Researcher: How does a nanobody grip a surface where exposed aromatic rings lie among charged side chains and loop backbone that needs hydrogen bonds? That is the problem posed by the Nocardiopsis antitoxin YwqK, from the YwqJK toxin-antitoxin module.

The target sequence is: MNEEGLDYNYDENLTLYKGSPFTGQAVERNSKGNIVELATYKKGIEHGLQKSWHPEGDIKSEGFTNSGIACGVWKSWFPNGQISEETEFDASGNRIYLRQWNISGEITREEYFHERLAPPITPEEQ

The starting nanobody is: QVQLVETGGGLVQPGGSLRLSCAASGFFFRPYHMGWARQVPGKGLEWVSYINAGRYRKYQDSVKGRFTISRDNAKSTVYLQMNSLKPEDTAVYYCATGGGSGGYPLYFDSWGQGTQVTVSS

Backbone model:
Amino acid sequence: MNEEGLDYNYDENLTLYKGSPFTGQAVERNSKGNIVELATYKKGIEHGLQKSWHPEGDIKSEGFTNSGIACGVWKSWFPNGQISEETEFDASGNRIYLRQWNISGEITREEYFHERLAPPITPEEQ
Amino acid sequence: QVQLVETGGGLVQPGGSLRLSCAASGFFFRPYHMGWARQVPGKGLEWVSYINAGRYRKYQDSVKGRFTISRDNAKSTVYLQMNSLKPEDTAVYYCATGGGSGGYPLYFDSWGQGTQVTVSS
């Protein structure tokens, strides 16, 4: 399924296909026709598997969304196939674990998060 | 190593428009929520808008219908289009992200240096 024909409704915060909330998978292609993005939707909201690729076809990133919220383990890779980051989100979308590597495969950061202090800006969710 | 760099601020007359950009680097951008907050001179920091990992958008009531947030995941950039600007929109605008993907509760733990927006008749 190509991203062609998808439209975003700003008033409803929904992605549409021919005027209806889209359910399914959409791909974006580069100028050579290679897939560089895959997005999964349920009723107009990103839900399920999300992937991206480097222009030459190697995996760039992979993770899951639950109704627009990143959940579980998200991974990204350098073009040479070396993992560059691994980040885990809980069911509420809070980051709980992070590991980063350099292009040679050495760990450059590793952190477990207990609830971190945030600025006191907490917009009401609708 | 999170870096957020805001651009696009300036002086504009009431009724005018500005487009703010926030270039993000030093982290894996895609799964994180992004937002804008502002600090009016002599007052505290207040939220303006946010966009979650799935592009769900929300606005403070005072800017709804005039401001539009968007994100370009390929460029790791978030935008704030500000139309019909009023003198009360005068503030330093900060780009923000946090330790999450835009669920509840919404937190921001990383901030840019800010860009000044001045709306003056």

Modeller: Every structure and binding effect we discuss is computed rather than measured. Numbering runs sequentially along each chain, with no antibody scheme. Residues are the binder's unless marked as the target's, and the baseline is the best design so far.

Researcher: True or false: G54→N with G99→Q is predicted to outperform the starting design.

Modeller: False, it falls far short, with no reliable pose. G54 in CDR2 and G99 in CDR3 make backbone hydrogen bonds to target G68 and R95, respectively. Added side chains may obstruct either close approach.

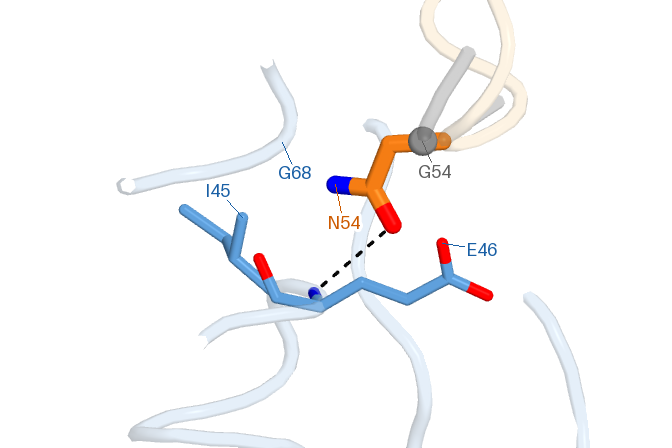
G54→N near target I45, E46 and G68, with the old residue gray, the new orange and the target blue. Only one of the repeated predictions is pictured each time, with dashes for its possible hydrogen bonds; some don't hold up in repeat predictions, and the text doesn't count them.

Researcher: How do G54→L and Y56→H affect the thermodynamic favourability of binding?

Modeller: It drops sharply in the prediction. The baseline bonds to target G68 and rests Y56 against target N13, while this variant finds no dependable placement.

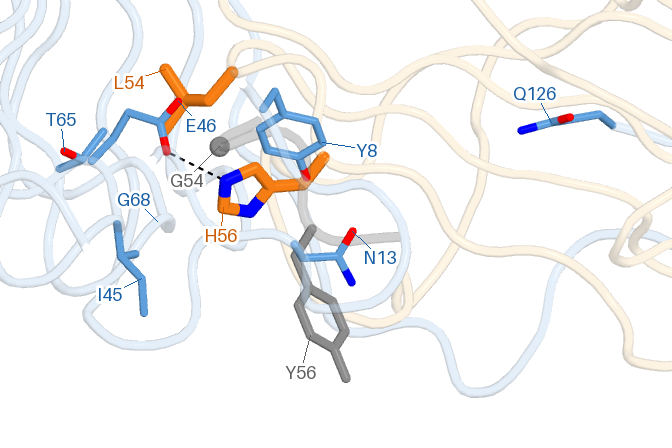
G54→L and Y56→H near target N13, E46 and G68.

Researcher: Stronger or weaker with Y50→L and K58→N in CDR2?

Modeller: Weaker, as modelled. Neither residue at 50 holds a steady contact, but the shorter N58 gives up lysine's packing against target E124. New hydrogen bonds form elsewhere, while G99 loses its bond to target R95.

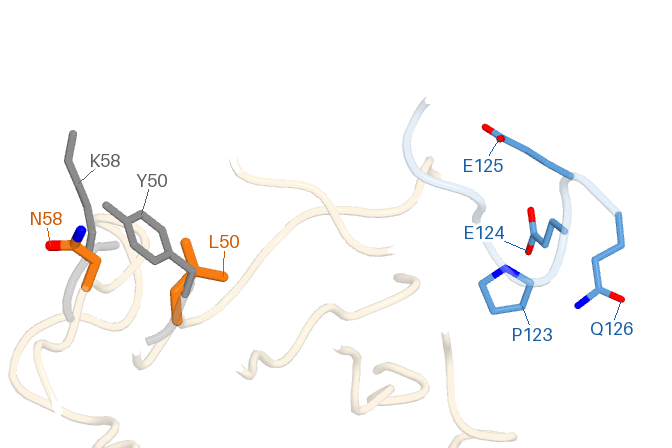
K58→N and Y50→L near target P123 and E124.

Researcher: Do R30→I and A53→Y hurt binding?

Modeller: Yes, predicted binding suffers. Y53 gains packing and a hydrogen bond with target Q50, but isoleucine cannot replace the CDR1 salt bridge from R30 to target E46. The lost charge may outweigh those gains.

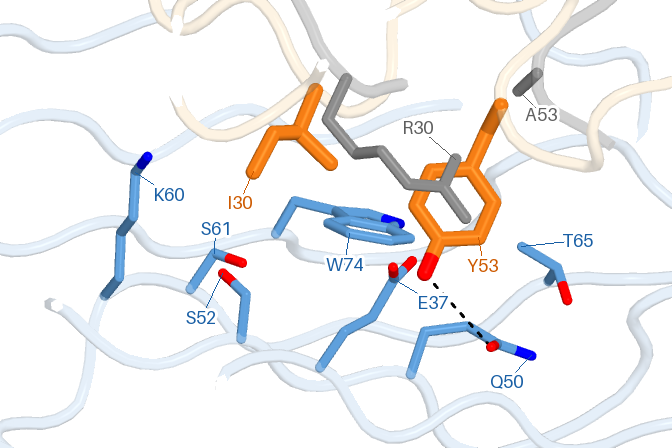
A53→Y and R30→I near target Q50, T65 and W74.

Researcher: Where does G54→D with Y104→W land relative to the baseline?

Modeller: Far below it, without a trustworthy predicted pose. Y104 only grazes the target, so I suspect position 54, where aspartate would put negative charge near target E46 and might disturb the backbone bond.

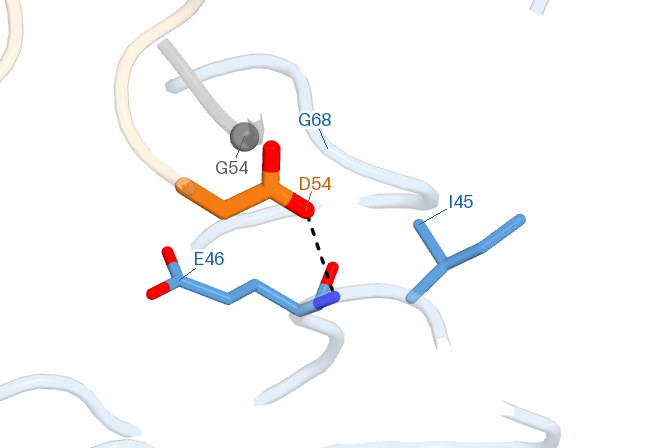
G54→D near target I45, E46 and G68.

Researcher: Is binding lost with F27→W, Y32→E and Y104→L?

Modeller: Yes, computed binding declines steeply and the pose is uncertain. F27 and Y104 make little contact, whereas Y32 in CDR1 lies against target F89 and R95 and hydrogen-bonds to the latter. Glutamate may suit that partly aromatic patch poorly, though its effect isn't isolated.

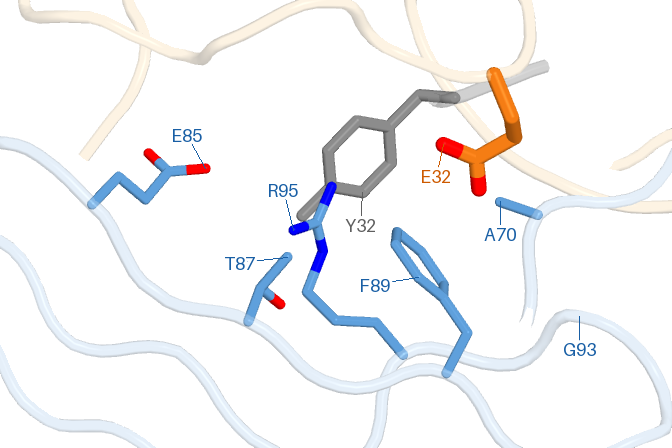
Y32→E near target E85, F89 and R95.

Researcher: True or false: Y50→W, R57→Q and Y107→H together would beat the baseline.

Modeller: False, the prediction is roughly a tie. W50 reaches target P123 and H107 hydrogen-bonds to target R116, but Q57 loses arginine's hold on target Y8. These may cancel, and the starting design stays.

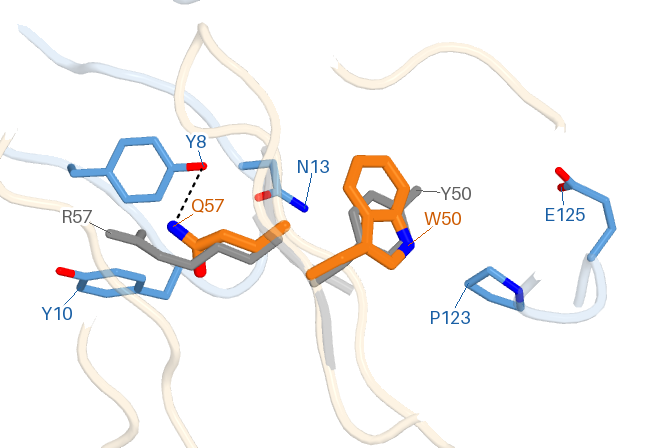
R57→Q and Y50→W near target Y8, Y10 and P123.

Researcher: What do F28→M and Y32→N do to the favourability of binding?

Modeller: It goes up in the prediction, and both enter the baseline. M28 keeps most of phenylalanine's packing on the strands around target W74 and adds a backbone hydrogen bond to target E85, perhaps because a flexible side chain lets CDR1 settle. N32 only brushes tyrosine's former partners. Neither mutation can take sole credit.

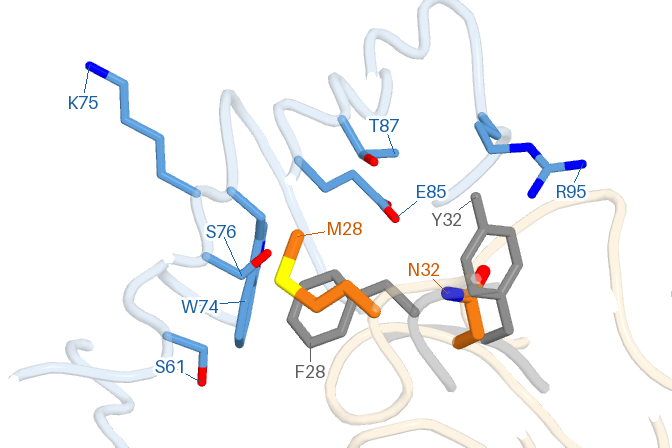
F28→M and Y32→N near target W74, E85 and R95.

Researcher: Pick the word for R55→G with G99→I: stronger or weaker?

Modeller: Stronger, as predicted, so both carry forward. I99 keeps a backbone bond to target R95, and N32 now hydrogen-bonds to that arginine too. Yet R55's salt bridge to target E46 disappears, along with some R57 and S101 contacts, so the contacts don't readily explain the gain.

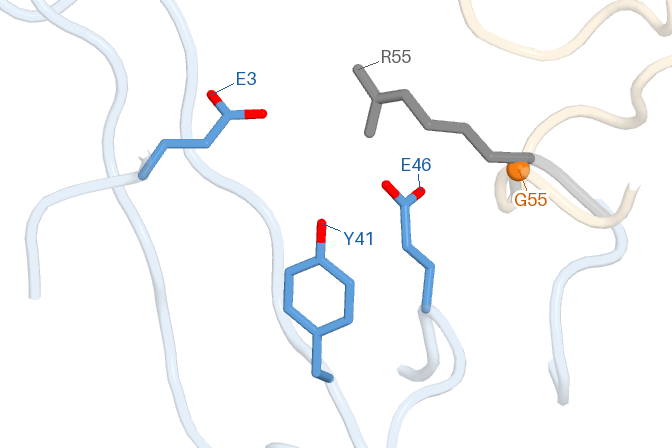
R55→G near target E3, Y41 and E46.

Researcher: Do M28→Q and S101→E harm binding?

Modeller: Yes, severely in the model. Q28 retains most packing and adds a hydrogen bond to target E85, while E101 meets target S92 where serine made little contact. That hardly explains the drop, though shielding polar groups from water could be costly.

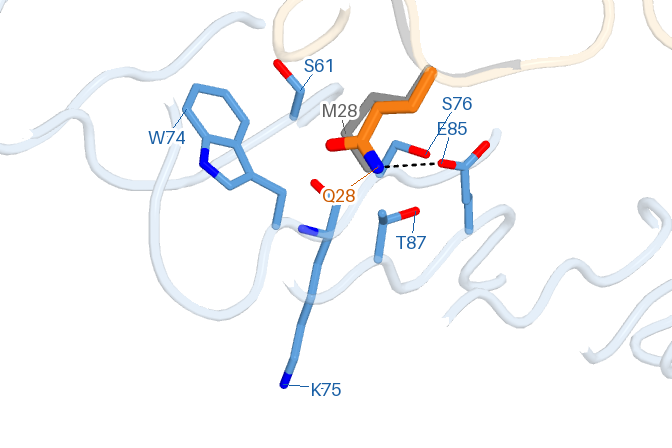
M28→Q near target W74, S76 and E85.

Researcher: Where do R30→L and R57→G put the design?

Modeller: Far below the baseline, with no credible predicted pose. R30 now bridges to target E37 and E46, and R57 lies against target Y8 and Y10. Leucine lacks the charge for the first job, and glycine lacks a side chain for the second.

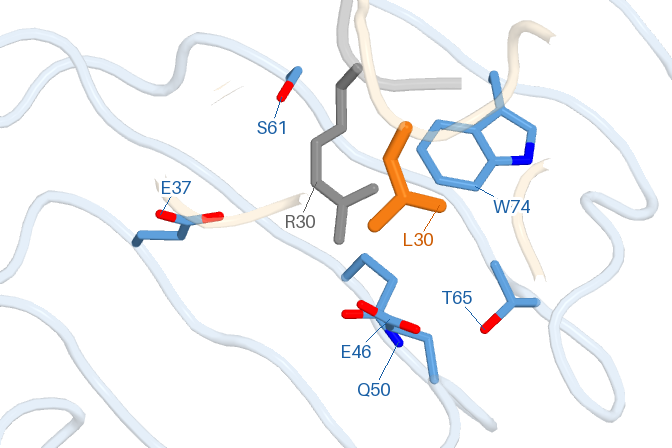
R30→L near target E37, E46 and W74.

Researcher: Is binding lost with F27→E, M28→L and R30→Y?

Modeller: Yes, predicted binding falls heavily and the placement is unreliable. F27 is peripheral, but M28 and R30 both grip the target's strands. Losing the salt bridges is a plausible cause, though leucine's branching could also matter.

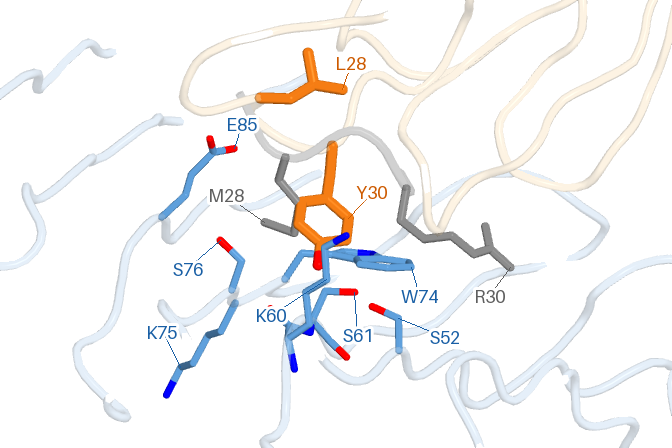
R30→Y and M28→L, laid onto the earlier design's pose, near target S61, W74 and E85.

Researcher: True or false: G54→R with S101→V would outperform the baseline.

Modeller: False, it is predicted to do far worse, with no settled pose. S101 scarcely meets the target in this baseline, which again suggests trouble where G54 bonds to target G68.

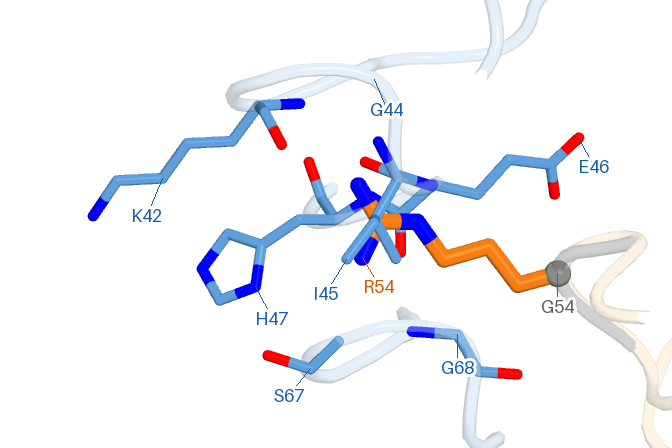
G54→R, laid onto the earlier design's pose, near target E46, S67 and G68.

Researcher: How does favourability respond to F27→Y and S101→Q?

Modeller: It is essentially unaffected in the model, so the baseline stands. Both positions only skim the target before and after, 27 near target E85 and Q100, and 101 near target R116.

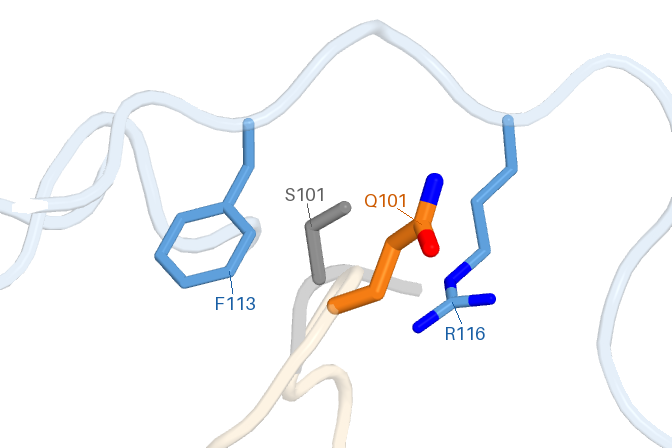
S101→Q near target F113 and R116, with the old binder laid onto the new pose.

Researcher: Stronger or weaker with G103→N, L106→H and Y107→Q in CDR3?

Modeller: Stronger by prediction, and all three join the baseline. Position 103 trades a bond to target N94 for a backbone-to-backbone bond with target G93, and R57 regains its hydrogen bond to target Y8. Position 106 stays unengaged, while Q107 gives up tyrosine's packing against target P119 and P120. Polar residues may suit those two spots, but the contributions can't be separated.

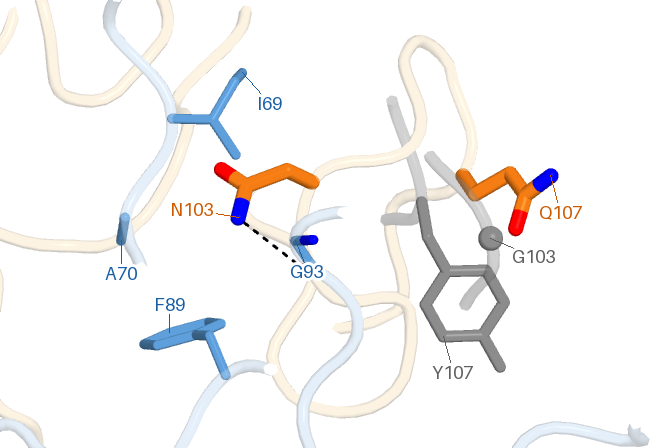
G103→N and Y107→Q with target A70, F89 and G93, the old binder laid onto the new pose.

Researcher: Do G55→R and I99→R hurt?

Modeller: Yes, modelled binding weakens. Both keep their backbone bonds, R55 adds a salt bridge to target E46, and R99 lies against target R95, F113 and L117. However, the pose shifts and N103 loses its bond to target G93, so the extra contacts may come at the expense of overall fit.

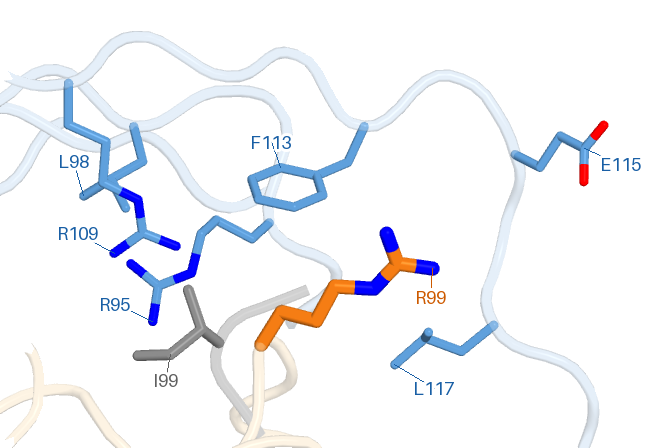
I99→R near target R95, F113 and L117.

Researcher: Where does the variant with F27→Y and G54→R land?

Modeller: Far below the baseline in the prediction, without a convincing pose. Y27 is tolerated in an earlier variant, which points to replacing the glycine that bonds to target G68.

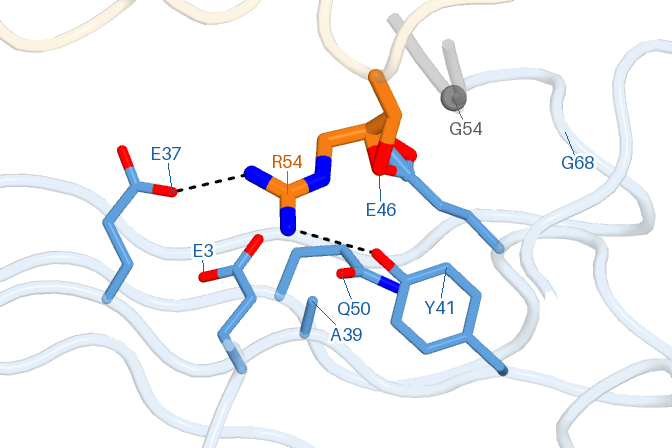
G54→R near target E37, E46 and G68.

Researcher: Is binding lost with R30→F, G55→R and R57→K?

Modeller: Yes, the predicted decline is large. F30 still contacts target Q50 and W74 but forfeits the salt bridges and hydrogen bond. K57 keeps only the packing against target Y10. R55's new salt bridges to target E3 and E46 apparently cannot compensate.

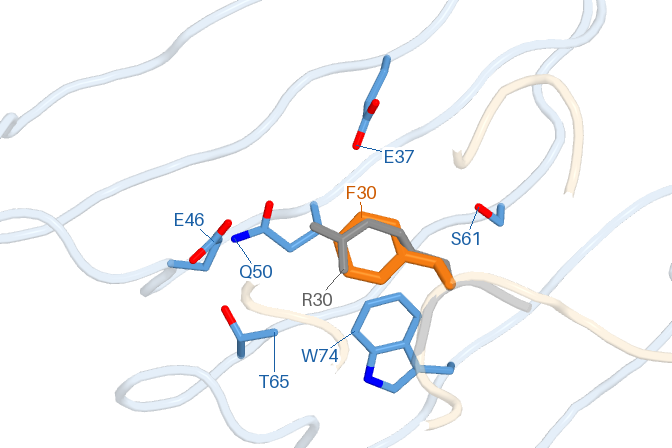
R30→F near target E37, E46, Q50 and W74.

Researcher: Which design comes out best overall?

Modeller: The one carrying F28→M, Y32→N, R55→G, G99→I, G103→N, L106→H and Y107→Q. It is predicted to bind far better than the start, with a confidently modelled interface.

Its sequence is: QVQLVETGGGLVQPGGSLRLSCAASGFMFRPNHMGWARQVPGKGLEWVSYINAGGYRKYQDSVKGRFTISRDNAKSTVYLQMNSLKPEDTAVYYCATGIGSGNYPHQFDSWGQGTQVTVSS

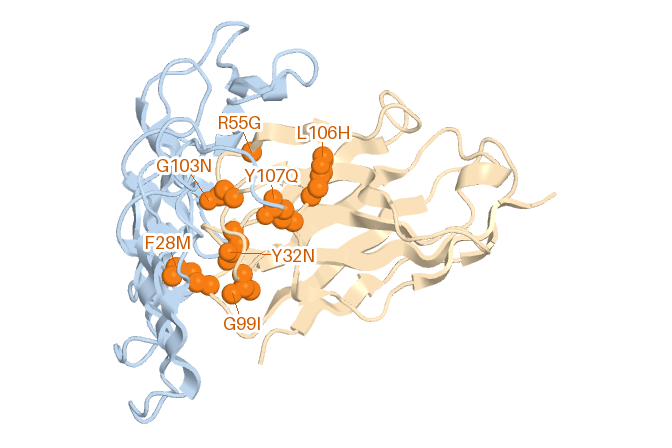
The whole final complex, target pale blue and binder pale orange, with side chains that differ from the start as orange spheres.

Researcher: What does this target want from a binder?

Modeller: In CDR1, the predictions favour flexible, nonpolar methionine at 28 and proline at 31 against target W74, with arginine at 30 pairing with target E37 and E46. In CDR2, they favour glycine at 54 for the backbone bond to target G68, glycine at 55, and arginine at 57 across target Y8 and Y10. N32, I99, N103 and Y104 supply hydrogen bonds to the target loop from G93 to R95, with I99 and N103 using their backbones.

They argue against any side chain at 54, an uncharged residue at 30, and arginines at 55 and 99 together, however many contacts those add. Each of these lessons is an inference, since every variant changes several positions at once.